Engineer: The surface this minibinder covers is a largely nonpolar patch around the active-site cysteines of a Thermodesulfobacteriota thioredoxin, with charged residues at its rim.

Target: MLRSGSTATVVELDDRKFDQVVGHSSLPVLVDFYSPTCGPCRMMAPVIENLARAYAGRAVIAKLDTSRHQMTAARFQIRGVPTLLFFKNNKLVDQVVGAVPQPEIEQRLNVLLS

Starting binder: SEREYRRALEFLIYFDKNVLRDERKRREFYDLNREDRYYRRMVYYFERYRRTGDERYARRAVYFFFLFQARWSEEYRRR

The predicted pose of the binder on its target:
Amino acid sequence: MLRSGSTATVVELDDRKFDQVVGHSSLPVLVDFYSPTCGPCRMMAPVIENLARAYAGRAVIAKLDTSRHQMTAARFQIRGVPTLLFFKNNKLVDQVVGAVPQPEIEQRLNVLLS
Amino acid sequence: SEREYRRALEFLIYFDKNVLRDERKRREFYDLNREDRYYRRMVYYFERYRRTGDERYARRAVYFFFLFQARWSEEYRRR
Repeated sequence: MLRSGSTATVVELDDRKFDQVVGHSSLPVLVDFYSPTCGPCRMMAPVIENLARAYAGRAVIAKLDTSRHQMTAARFQIRGVPTLLFFKNNKLVDQVVGAVPQPEIEQRLNVLLS
Repeated sequence: SEREYRRALEFLIYFDKNVLRDERKRREFYDLNREDRYYRRMVYYFERYRRTGDERYARRAVYFFFLFQARWSEEYRRR
């Protein structure tokens, strides 16, 4: 039974929790950098929710509001939203800019599962 | 490029299936984006593509989807 870090729901991050969740995860972490008013970000939200359900126990699916948590967005040089960052072992290993199909995100996550 | 077009079209097909065909979600997204003519034109042409199978409508829908994304990326950088 899943206990923490990888539930069927999207983990909301902030500037303080980012390193805790990403740095201490034994699973790959996908972070959706978004803004609440951003149209393409809203279009991606159902995809991110589906991924959280599909990857429960296998990857942490998270999101971070760039309008409220600007330090983390600046740290990773986010230049537009949505941007998906993929982490494994506390290292940034892949990036996708813009809204993309769920299968493309799954392909990238599956590479990180091992 | 053709690869970028197909990638975007796949995303719009997903969005149509999960949002535009659901009356409540379609209305919710319309309300959230009613001031954005790129969003409205994207939806208009995608719905025409769905009904006719005419790929020229799909290409127009993707064109407006790219404009919609570019606007929000530019908006982000101005903050």

Analyst: The structures and binding changes all come from computer predictions, not laboratory measurements. Each step mutates the parent, the best design so far.

Engineer: What comes of phenylalanine 11 to leucine? In the binder's first helix, the ring lies against target Met43, Met44, Ala99, Val100 and Pro101.

Analyst: It ranks worse, so Phe11 stays. Leucine loses both methionines, probably because it cannot span the patch.

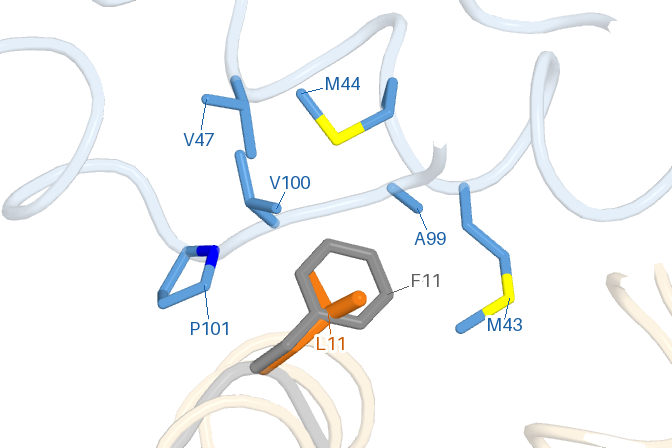
Phenylalanine 11 to leucine near Met43, Met44 and Pro101, with the old side chain gray, the new orange and target residues blue. Throughout, dashed lines are the polar contacts of just the one model drawn; the text follows the consensus of the predictions, so the two can differ.

Engineer: And glutamate 10 to alanine? Glu10 rests on target Pro101.

Analyst: Computed binding holds level, and the parent stays. Alanine still touches Pro101, suggesting the carboxylate adds little.

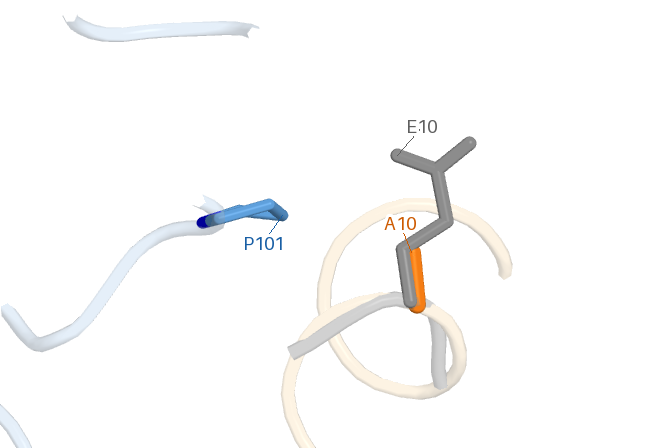
Glutamate 10 to alanine beside target Pro101.

Engineer: What about tryptophan 72 to histidine? From the fourth helix, Trp72 covers target Thr37, Cys38, Gly39 and Pro40.

Analyst: That is expected to be a weaker binder and is dropped. Histidine reaches only Cys38 and Pro40, so this loop seems to need the broader ring.

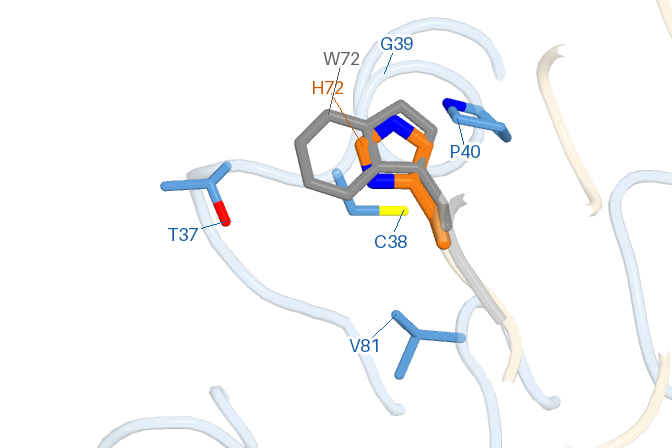
Tryptophan 72 to histidine over target Thr37 through Pro40.

Engineer: Phenylalanine 68 to glutamine? Phe68, a turn away, touches target Gly39, Pro40 and Met43.

Analyst: Computed binding goes up, making this the parent. Glutamine keeps Gly39 and Pro40. Binder Val19 and Phe29 reach target Pro46, Phe29 leaves Met43, and the binder's Leu32 backbone hydrogen-bonds to target Arg42. Removing the ring may let neighboring helices settle differently.

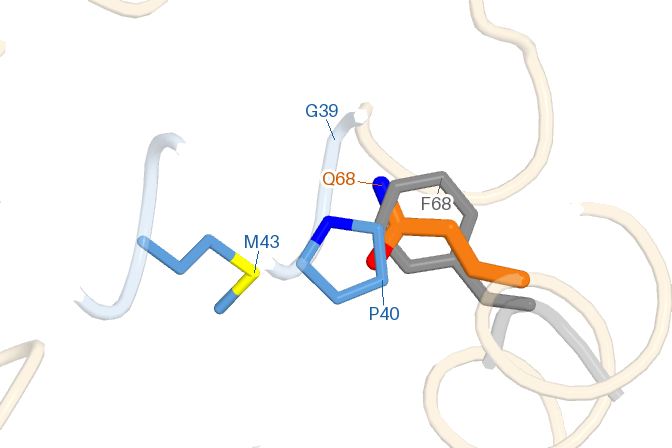
Phenylalanine 68 to glutamine near target Gly39, Pro40 and Met43.

Engineer: How does phenylalanine 15 to methionine fare? This first-helix ring sits against target Met43.

Analyst: It ranks far worse and is discarded. No reliable bound arrangement emerges, so contacts cannot explain the loss.

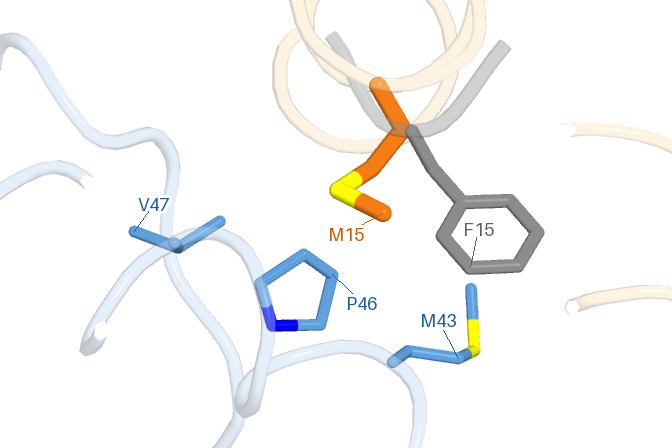
Phenylalanine 15 to methionine near target Met43, Pro46 and Val47.

Engineer: This step combines leucine 12 to arginine, leucine 32 to glutamine and glutamine 68 to glutamate. On the target, Leu12 grazes Met43, Leu32 holds Arg42, and Gln68 meets Gly39 and Pro40.

Analyst: Computed binding drops sharply, and the parent stands. Arg12 still grazes Met43, Gln32 loses steady contact, and Glu68 hydrogen-bonds to the Gly39 backbone. Binder Trp72 also leaves Pro40. Lost nonpolar packing may matter, but no single mutation can be blamed.

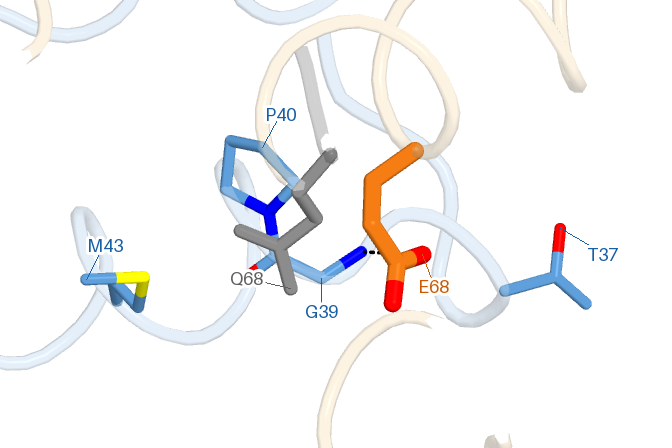
Glutamine 68 to glutamate beside target Gly39 and Pro40.

Engineer: Asparagine 33 to phenylalanine? In the second helix, Asn33 hydrogen-bonds to target Arg42.

Analyst: It ranks worse and is set aside. The ring touches target Gly39 and Arg42, but the hydrogen bonds from binder positions 32 and 33 disappear, apparently a poor trade.

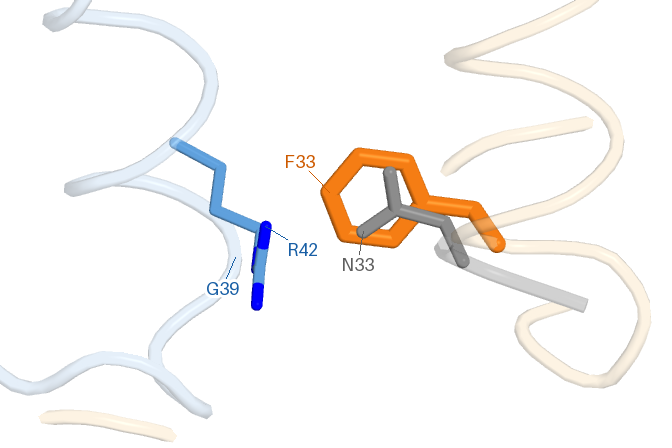
Asparagine 33 to phenylalanine near target Gly39 and Arg42.

Engineer: What of phenylalanine 11 to alanine, where the ring bridges target Met43, Met44 and the Ala99 loop?

Analyst: A much weaker binder is expected, so Phe11 remains. Alanine touches only target Val100 and Pro101. Together with leucine, this suggests the cost grows as the side chain shrinks.

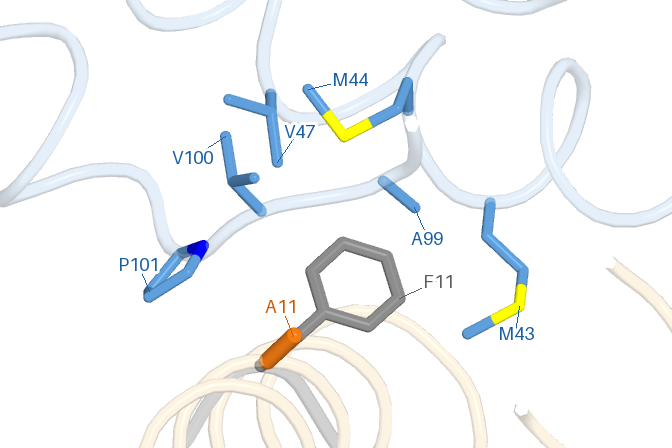
Phenylalanine 11 to alanine among target Met43, Met44, Val100 and Pro101.

Engineer: Now arginine 7 to glutamate, glutamate 10 to arginine and arginine 79 to glutamine? Arg7 touches target Val100 and Pro101 and forms a salt bridge with Glu104, near Arg108. Binder Glu10 meets Pro101, and the binder's terminal Arg79 brushes target Ser35 and Ser67.

Analyst: The trio ranks far worse and is dropped. Arg10 keeps Pro101, Gln79 has no stable partner, and Glu7 sits near the like-charged Glu104. Repulsion is a plausible cause, though it is not isolated.

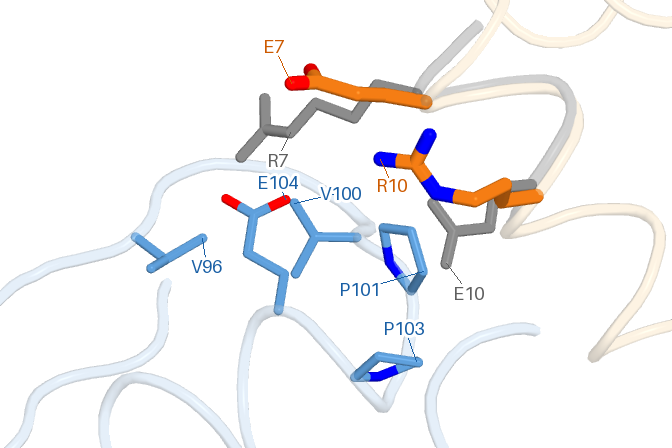
Arginine 7 to glutamate and glutamate 10 to arginine near target Pro101 and Glu104.

Engineer: Tyrosine 76 to glutamate? This fourth-helix ring lies along target Ile78 through Val81 and hydrogen-bonds to the Ile78 backbone.

Analyst: Computed binding goes down, so Tyr76 stays. Glutamate still touches that loop but bonds to target Thr66 instead. A charge probably suits this surface less than an aromatic ring does.

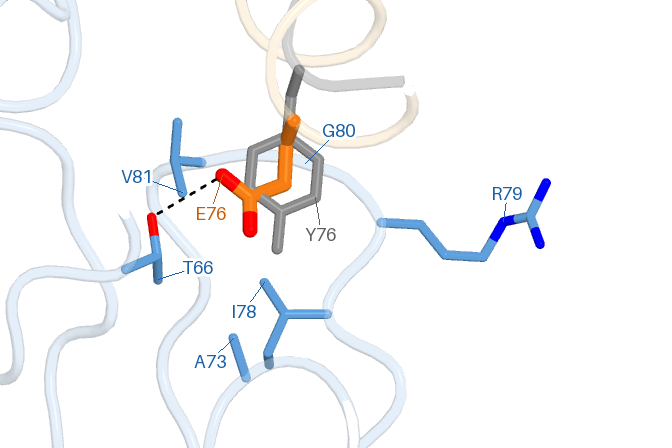
Tyrosine 76 to glutamate near target Thr66, Ile78 and Val81.

Engineer: And asparagine 18 to aspartate? From the first helix, Asn18 only skims target Asn50.

Analyst: This is expected to be a stronger binder and becomes the parent. Asp18 hydrogen-bonds to Asn50, likely because a carboxylate is a good acceptor for an amide, although binder Phe65 leaves target Met43.

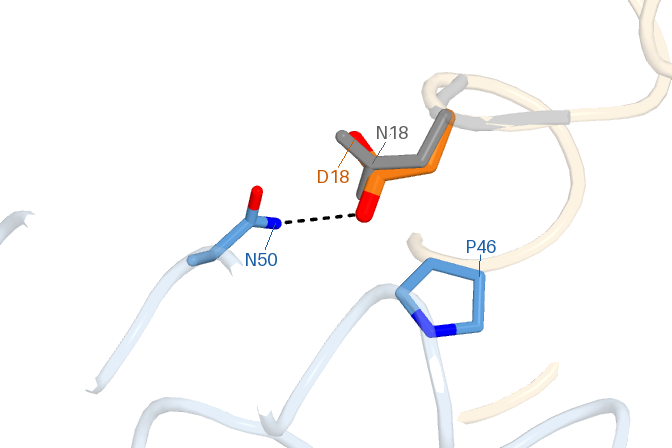
Asparagine 18 to aspartate near target Pro46 and Asn50.

Engineer: On this parent, what does glutamate 10 to alanine do? Glu10 still leans on target Pro101.

Analyst: The ranking is essentially unchanged, and Glu10 is retained. Alanine again keeps the proline contact, which seems not to need a long side chain.

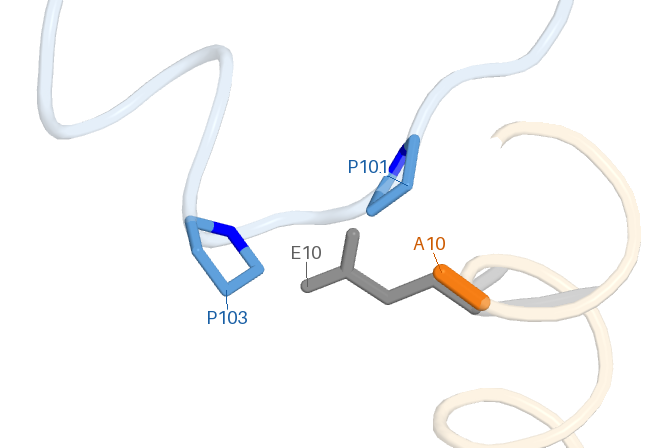
Glutamate 10 to alanine near target Pro101 and Pro103.

Engineer: Phenylalanine 29 to arginine? This second-helix ring contacts target Arg42 and Pro46.

Analyst: Computed binding falls steeply, so Phe29 stays. Arginine forms a salt bridge with target Glu49 but gives up both contacts, and binder Leu32 loses its backbone bond. The ion pair apparently cannot replace that packing.

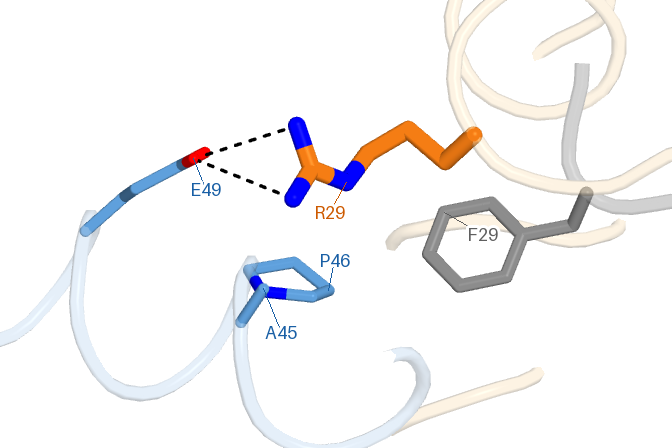
Phenylalanine 29 to arginine near target Pro46 and Glu49, with the old binder overlaid on the new pose.

Engineer: How about arginine 3 to tyrosine, tyrosine 14 to glutamine and asparagine 33 to glutamate? Arg3 has no consistent contact, Tyr14 touches target Pro103, and Asn33 bonds to target Arg42.

Analyst: The set ranks better, and all three carry forward. Tyr3 brushes target Glu104, Gln14 hydrogen-bonds to target Gln102, and Glu33 has no steady partner. Arg42 trades its bond to the binder's Leu32 backbone for one to the Glu28 backbone, plus a salt bridge with binder Asp31. Better polar pairing may explain the gain, but the credit cannot be divided.

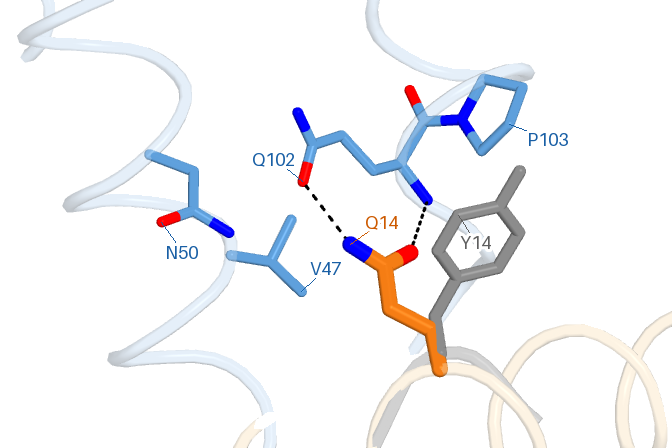
Tyrosine 14 to glutamine near target Gln102 and Pro103.

Engineer: Phenylalanine 65 to glutamine? In this parent, that fourth-helix ring meets target Met43 and Ala99.

Analyst: Computed binding is about the same, so the parent stays. Glutamine only skims Ala99, but binder Phe29 gains target Pro46, and binder Leu32 and Gln68 reach target Gly39, perhaps compensating.

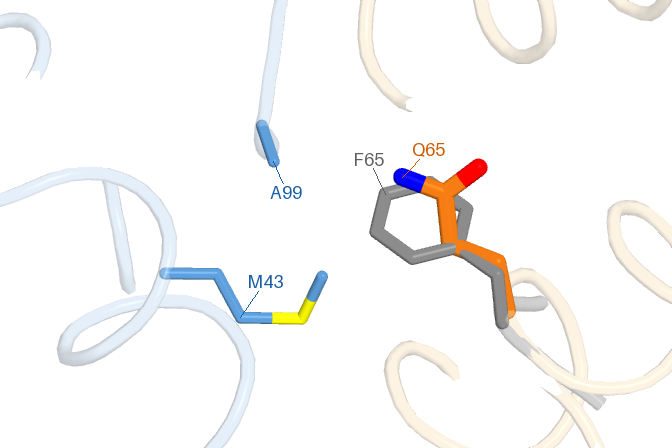
Phenylalanine 65 to glutamine near target Met43 and Ala99.

Engineer: What follows from tyrosine 3 to arginine, aspartate 31 to serine and leucine 32 to arginine? Tyr3 grazes target Glu104, while Asp31 and Leu32 hold target Arg42.

Analyst: A far weaker binder is expected, and none is kept. Arg3 and Ser31 lack stable contacts, and Arg32 hardly reaches Arg42, which pairs with binder Glu33 instead. Added positive charge near Arg42 may hurt, though the effects are entangled.

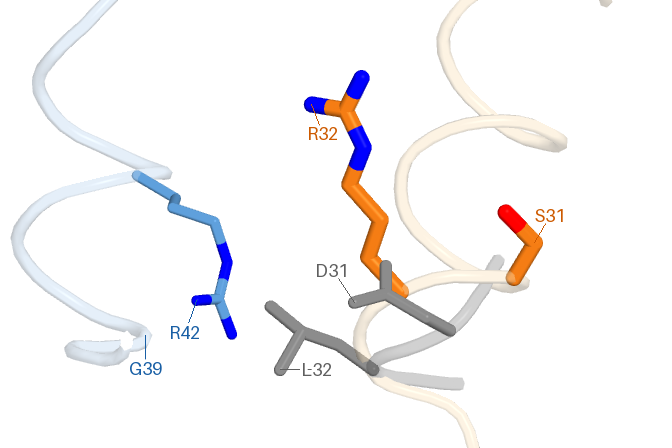
Leucine 32 to arginine and aspartate 31 to serine near target Gly39 and Arg42.

Engineer: And phenylalanine 29 to tryptophan, methionine 42 to phenylalanine and arginine 77 to aspartate? Phe29 touches target Arg42 and Met43, the binder's third-helix Met42 meets Met43 too, and Arg77 brushes target Arg79.

Analyst: This ranks far worse, leaving the parent in place. All three keep their partners, but binder Val19 loses target Pro46 and binder Leu32 slips off Arg42. Larger rings might crowd the interface, though the contacts do not clearly explain so large a loss.

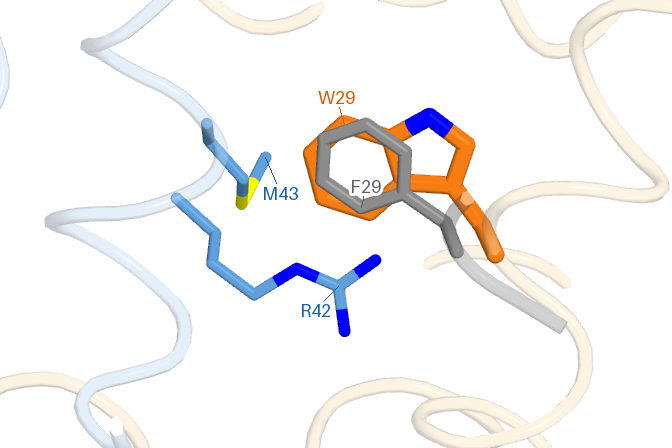
Phenylalanine 29 to tryptophan beside target Arg42 and Met43.

Engineer: Which design is best overall?

Analyst: The one carrying Tyr3, Gln14, Asp18, Glu33 and Gln68. It ranks far better than the start, with a confidently predicted interface.

Final binder: SEYEYRRALEFLIQFDKDVLRDERKRREFYDLEREDRYYRRMVYYFERYRRTGDERYARRAVYFFFLQQARWSEEYRRR

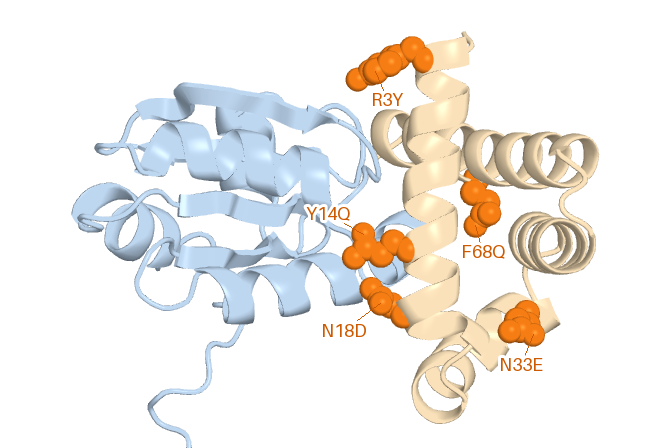
The final complex, with the target pale blue, the binder pale orange and side chains that differ from the start as orange spheres.

Engineer: What does this target want from a binder?

Analyst: The predictions favor an aromatic core. Binder Phe11 spans target Met43, Met44 and Ala99 through Pro101, binder Phe15 and Phe29 flank Met43, Trp72 covers the target's Cys38 loop, and Tyr76 follows its Ile78 loop. Not every ring is needed, since binder position 68 prefers glutamine and 65 tolerates it.

At the rim, they favor binder Asp18 facing target Asn50. Less certainly, because the evidence comes from combined mutations, they favor binder Arg7 by target Glu104, binder Gln14 by target Gln102, and binder Asp31 and Leu32 around target Arg42. They disfavor shrinking or charging the core rings and, probably, placing like charges opposite Glu104 or Arg42.